The target is an NAD-dependent epimerase/dehydratase family protein from Brachyspira.

Target sequence: MNIILVGASGYLGNKLLIDMKNKGYNILCLIRKTTDINKINQYTNLYLYVEDKDFIKKLNDFKSDILIYSACAYERNNIKYQDILEANFLLPIKLLIELKNLKTYIYIGTSLGKYTNTYALSKSQMAEWGKYYSITNNINFFNILLENFYGKNEPNDRFLHYIIKKLKNNEDIDLTDGKQKRDFVYIEDVINALNLIMESNLKGYIDIPIGSGKAISIRELVEYIKELLNSKSNLNFGAVPSRNNEYSGISDLSILNKIGFQPKYDFKSGIKKLL

Starting minibinder sequence: SPEELDEAIENGGPEEALAALARVYRDLKRKGVSDPRLEKRLADAADSLFFGDDGAREAMRDVIDLLERR

Backbone model:
Amino acid sequence: MNIILVGASGYLGNKLLIDMKNKGYNILCLIRKTTDINKINQYTNLYLYVEDKDFIKKLNDFKSDILIYSACAYERNNIKYQDILEANFLLPIKLLIELKNLKTYIYIGTSLGKYTNTYALSKSQMAEWGKYYSITNNINFFNILLENFYGKNEPNDRFLHYIIKKLKNNEDIDLTDGKQKRDFVYIEDVINALNLIMESNLKGYIDIPIGSGKAISIRELVEYIKELLNSKSNLNFGAVPSRNNEYSGISDLSILNKIGFQPKYDFKSGIKKLL
Amino acid sequence: SPEELDEAIENGGPEEALAALARVYRDLKRKGVSDPRLEKRLADAADSLFFGDDGAREAMRDVIDLLERR
């Protein structure tokens, strides 16, 4: 199986690269010259730079069965809206149109509502092109509605890492009222779901939710970690406002269940693997 | 204040961003300001930080714009 992976230096993308290498897949990574190559070259010798003017031709010569697009623009200092649009829409659409003989396009989208922010809008716009092109060009396009994933060795700027750090240091935390519920999915369950999708006979355009199928409030989440760590921190709920009546519900796993997916972890069992 | 939010955008992590949002919210409550658009964008920023989506910076910049127009 020949796989093009975009975003292999990101947290999810790197976990995918490692897992697919261990399964013996042929993996070509499309990267930028700014990418930390040490995250890539340990696992594959096949990589191309988007800055190479011939990269589309070289990708087509690879004769890929599957493309996985897991790159996204992260908010960092001096990131402009154009960079977000480039990463989340313009590059993915270029690959969708210009890669010949691709059978399946897996796009890592978001479970966020379309108009939540420009990130969610750009992901939704890409999915609309994926649907159109799937109908007109007989390609499978799977739009992954990914819930809030977590795991070991997350980047230090992730919210869950920040909470754990504060609780371990007995530092007080300013929080929303914490009543909103979200589905948190352990990274190993995300990888397992994606493997089942890649190995499946799913056809056409499909929105595929990936989550744990269970919801937890921010209040319950932080209180549970505090209990596990025996932390003395004060939790200042209500110090920051929260959204009214906009709850992310429980992820609908019906499509994943049909292809044999069952999550191994809920938040309480998954978080213990980080602590 | 808008300066604190701007510093959090440029140089801060989630801790600095949450602290700055909390201070802005307390100041608005202390002054009796009721601005639904401003409160919505504050909540959007906080939710983005808590749930790890990439929209926090955009929402914080909108808060700055709304504060400066007051």

All structures and binding outcomes here are computed predictions, with no experimental measurement behind them.

The first step combines binder mutations F51D and D54P, and ranks about level with the start. In helix 3, F51 packs against target N148, R182, F184 and I218, whereas D51 keeps only R182, now through a salt bridge. In the following loop, P54 rests on target Y74 and Y119 as the aspartate does. Gains and losses may cancel, and the start remains the working design.

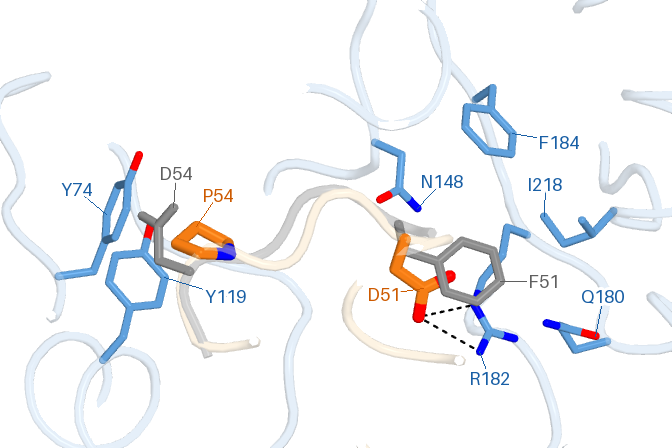
F51D and D54P near target Y74, Y119, R182 and F184, with old side chains gray, new ones orange and target residues blue. The close-ups each come from a single predicted structure, whose polar contacts are dashed; the description keeps to bonds found in a majority of the models.

D47E, in helix 3, leaves predicted binding essentially unchanged. The longer acid keeps the salt bridge to target R243, adds one to R182 and hydrogen-bonds to Q180 and the R243 backbone. These extra contacts bring no clear advantage, and the mutation is not kept.

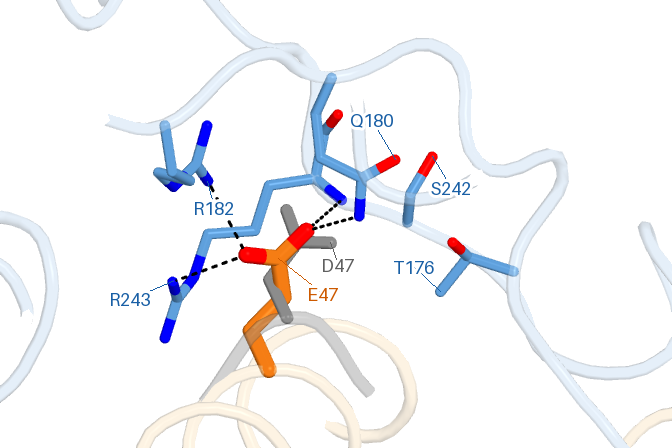
D47E with target Q180, R182 and R243.

D47K ranks worse and is discarded. The complex can no longer be modelled reliably, so the lysine's contacts are unknown. Replacing the acidic partner of target R243 with a positive charge plausibly causes repulsion.

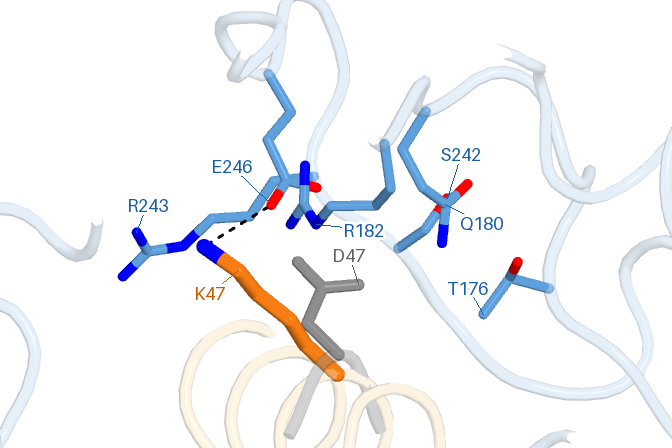
D47K with target R182, R243 and E246.

I9V, in helix 1, is expected neither to help nor to hurt. Isoleucine only grazes target N77 and valine makes no lasting contact, so there is probably little to lose. The working design retains I9.

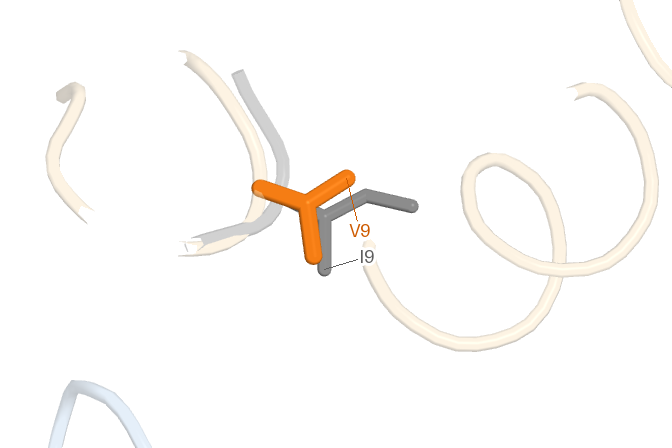
I9V, with no target residue near enough to be drawn.

Together, A43V and F51D are predicted to diminish binding, and both are dropped. They enlarge a helix 3 side chain lying against target P241, S242 and R243 and remove the ring that reaches F184 and I218. The resulting placement is too uncertain to interpret, and the step does not separate the two effects.

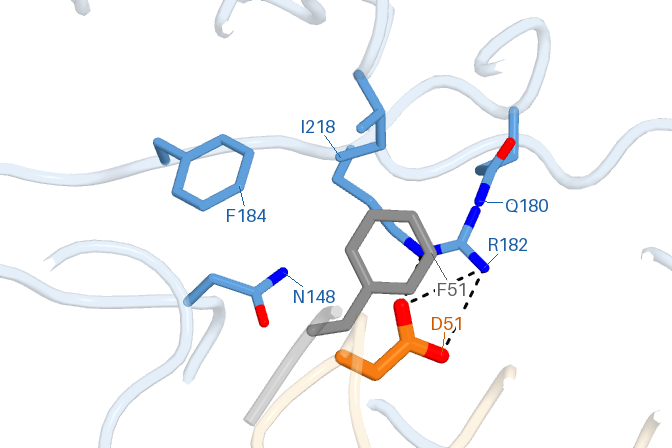
F51D with target N148, R182, F184 and I218.

Pairing E39R with D47F makes little difference to the ranking. In helix 3, R39 packs on target P241, which the glutamate only brushes, and hydrogen-bonds to the S242 backbone. F47 gives up the salt bridge to target R243 but lies against R243 and E246. The binder also shifts, and its F51 loses target F184. An acid at 47 thus appears dispensable in this setting, though neither mutation is adopted.

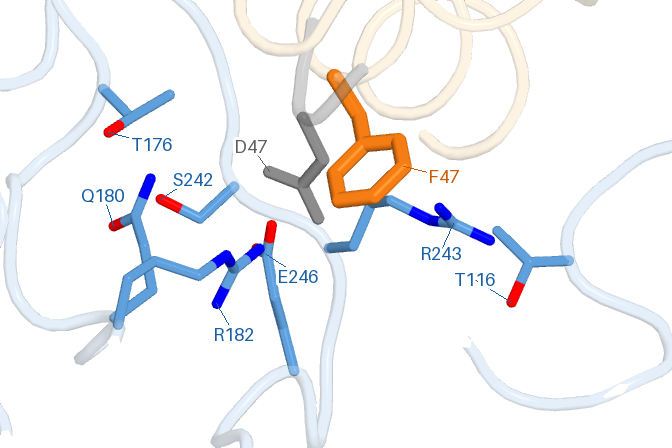
D47F with target R182, R243 and E246.

F50E with D54P is predicted to boost binding. In helix 3, F50 packs on target F159, L175 and T176. Glutamate trades L175 for I218 and hydrogen-bonds to both the side chain and backbone of T176, which a phenyl ring cannot do. P54 stays on target Y74 and Y119 and adds a backbone hydrogen bond to N117, while binder D53 exchanges N117 for a salt bridge with R182. Polar anchoring and a stiffer loop could each contribute, and the pair enters the working design.

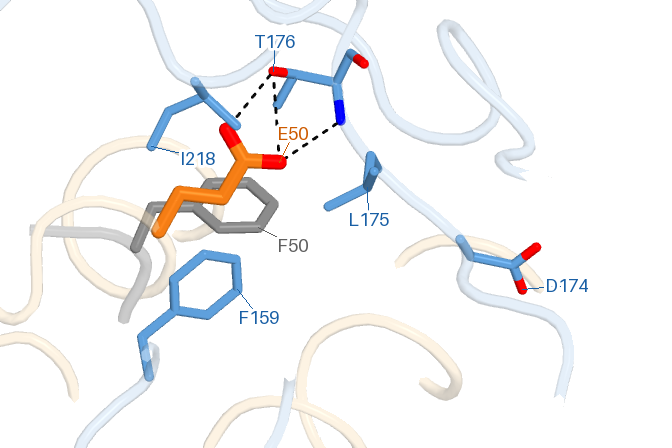
F50E with target F159, L175, T176 and I218.

G52D ranks better still and is carried forward. This loop glycine has no stable contact with the target. Aspartate packs against target R158 and F159, forms a salt bridge with R158 and hydrogen-bonds to the F159 backbone. Although binder P54 loses its hydrogen bond, the likely source of the gain is a previously unused position now complementing a positive charge and a backbone donor.

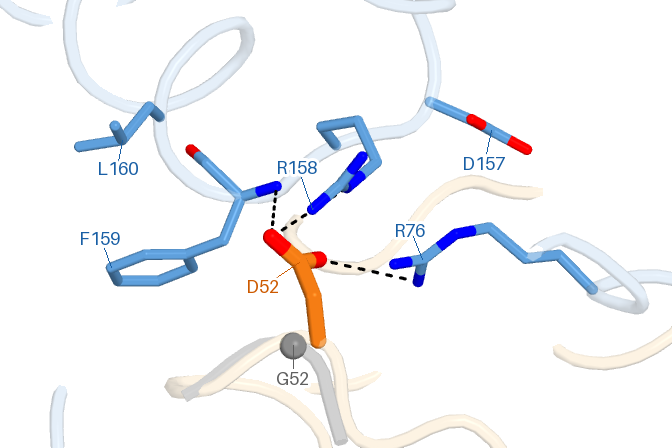
G52D with target R158, F159 and L160.

A large drop in predicted binding follows E15F and L18E, both in helix 2. In the working design, E15 packs on target Y162 and forms a salt bridge with K166, and L18 touches F159. The mutant yields no trustworthy binding geometry. Losing the ion pair, putting a charge in a nonpolar contact, or both may be responsible, and the pair is rejected.

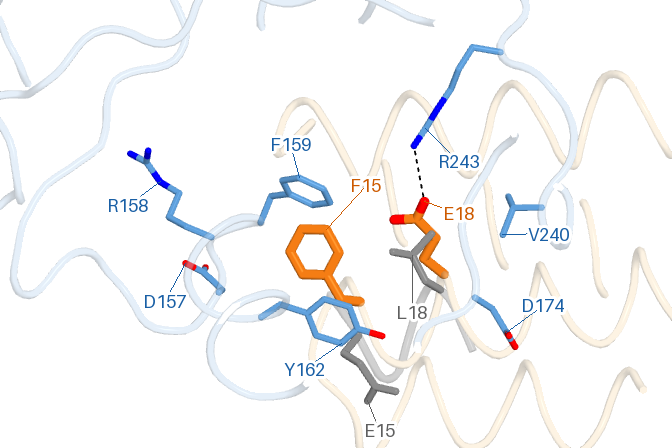
E15F and L18E with target F159, Y162 and D174.

D47S with D53V also ranks far worse and is set aside. Serine still hydrogen-bonds to target R243 but cannot form the salt bridge. Loop residue V53 packs on target Y74 and R158 instead of pairing with R182, and neighboring binder D52 loses its hydrogen bond to the F159 backbone. Removing two acids from an arginine-rich surface is a plausible cause, although their individual shares are unknown.

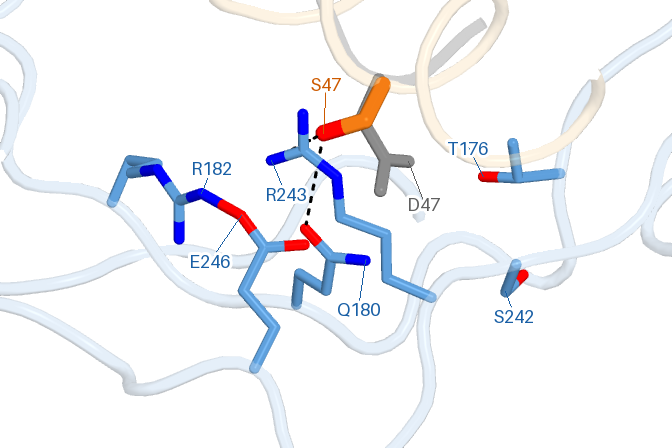
D47S with target R182, S242 and R243.

The combination of L42M and D47E is expected to help, and both join the working design. In helix 3, methionine packs on target P241 just as leucine does. E47 gives up the aspartate's hydrogen bonds to target S242 and the R243 backbone, but touches Q180 and forms salt bridges with both R182 and R243. Since D47E alone is neutral in the starting design, the gain could come from M42, the remodelled surroundings of E47, or both.

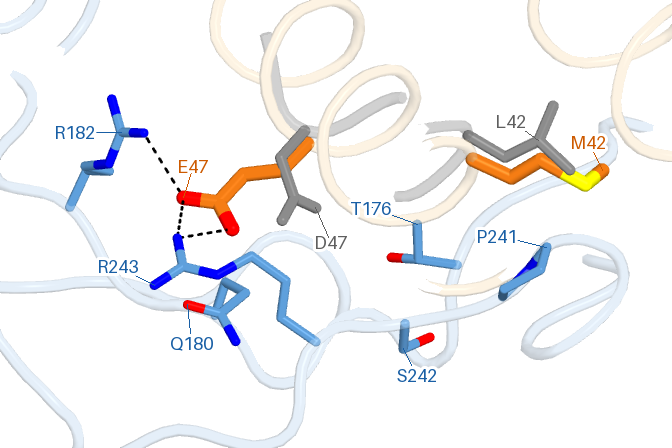
D47E and L42M with target Q180, R182, P241 and R243.

P14I with F51D is expected to hurt. In helix 2, isoleucine preserves the proline's packing on target F159 and Y162. D51 forms a salt bridge with target R182 but abandons Q180, F184 and I218, while binder D53 loses its own bridge to R182. This suggests that D51 sacrifices nonpolar packing to compete for an arginine that already has partners. The working design is unchanged.

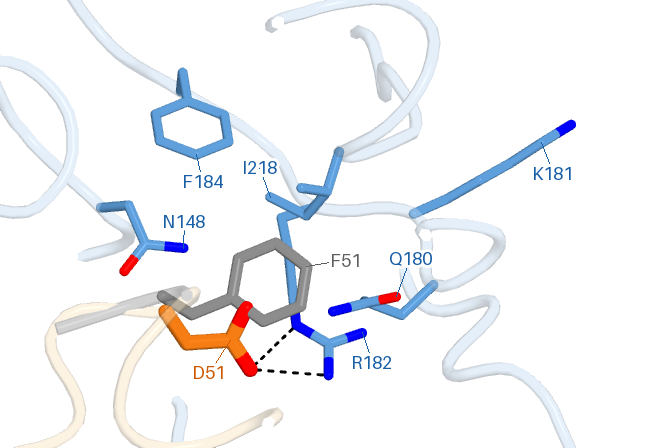
F51D with target Q180, R182, F184 and I218.

With P14I and E39H, the ranking hardly moves, and neither is retained. I14 keeps target F159 and Y162 and adds R158, while H39 packs more closely on P241 than the glutamate does. The apparent tolerance of I14 points toward F51D as the liability in the preceding step, without proving it.

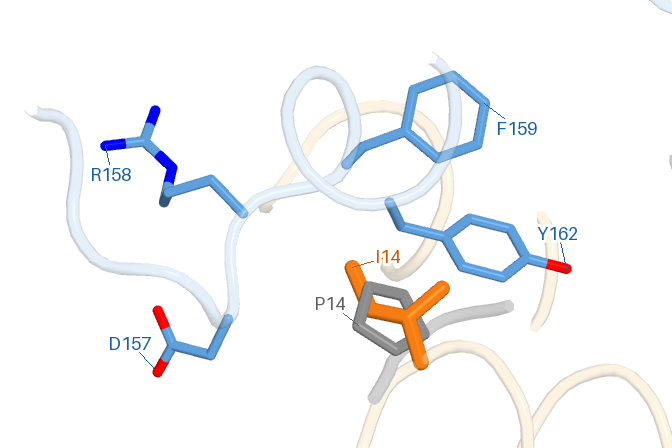
P14I with target R158, F159 and Y162.

L18I has no appreciable effect on predicted binding and is not taken up. Isoleucine maintains the leucine's contact with target F159 and also reaches D174 and V240. Either aliphatic shape seems to suit this site.

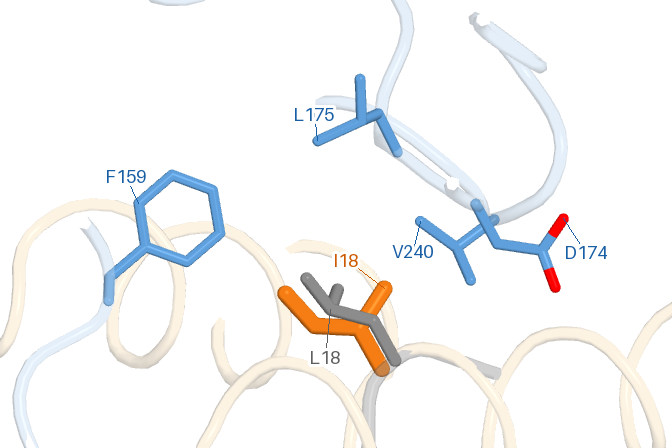
L18I with target F159, D174 and V240.

On its own, A43V ranks worse, so alanine stays. Valine touches the same target residues, P241, S242 and R243, but binder E47 loses its packing on Q180 and R243, and binder Y25 loses V240. The branched side chain probably crowds a close fit against this target loop, which may also contribute to the earlier result for A43V with F51D.

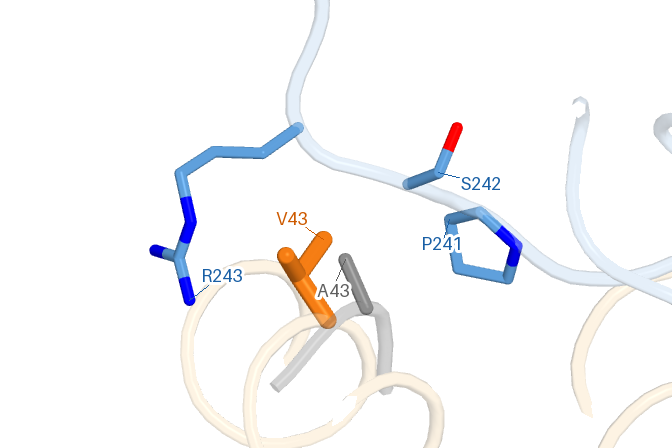
A43V with target P241, S242 and R243.

The best design overall carries L42M, D47E, F50E, G52D and D54P. It ranks far better than the start, and its interface is predicted with confidence.

Final sequence: SPEELDEAIENGGPEEALAALARVYRDLKRKGVSDPRLEKRMADAAESLEFDDPGAREAMRDVIDLLERR

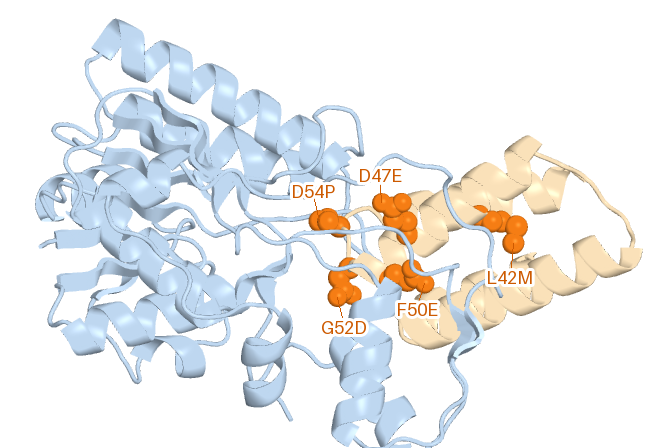
The final complex, with the target pale blue, the binder pale orange and side chains that differ from the start as orange spheres.

Against this target, the predictions favor a binder whose helix 3 and following loop present acids to a polar, arginine-rich surface. Binder E47 and D53 engage target R243 and R182, E50 hydrogen-bonds to T176, and D52 meets R158 and the F159 backbone. Of these, only D52 shows a benefit in isolation.

Nonpolar packing accompanies the acids. The favored designs keep binder F51 against target F184 and I218, P54 against Y74 and Y119, and a small alanine at 43 against the P241 to R243 loop, beside M42. In helix 2, they hold an aliphatic residue at 18 and a glutamate at 15 facing target K166, while positions 9, 14 and 39 elsewhere on the binder appear permissive. The predictions argue against a positive charge at 47, added bulk at 43, removing the acids at 47 and 53 together, combining an aromatic at 15 with an acid at 18 and, less certainly, trading the ring at 51 for another acid.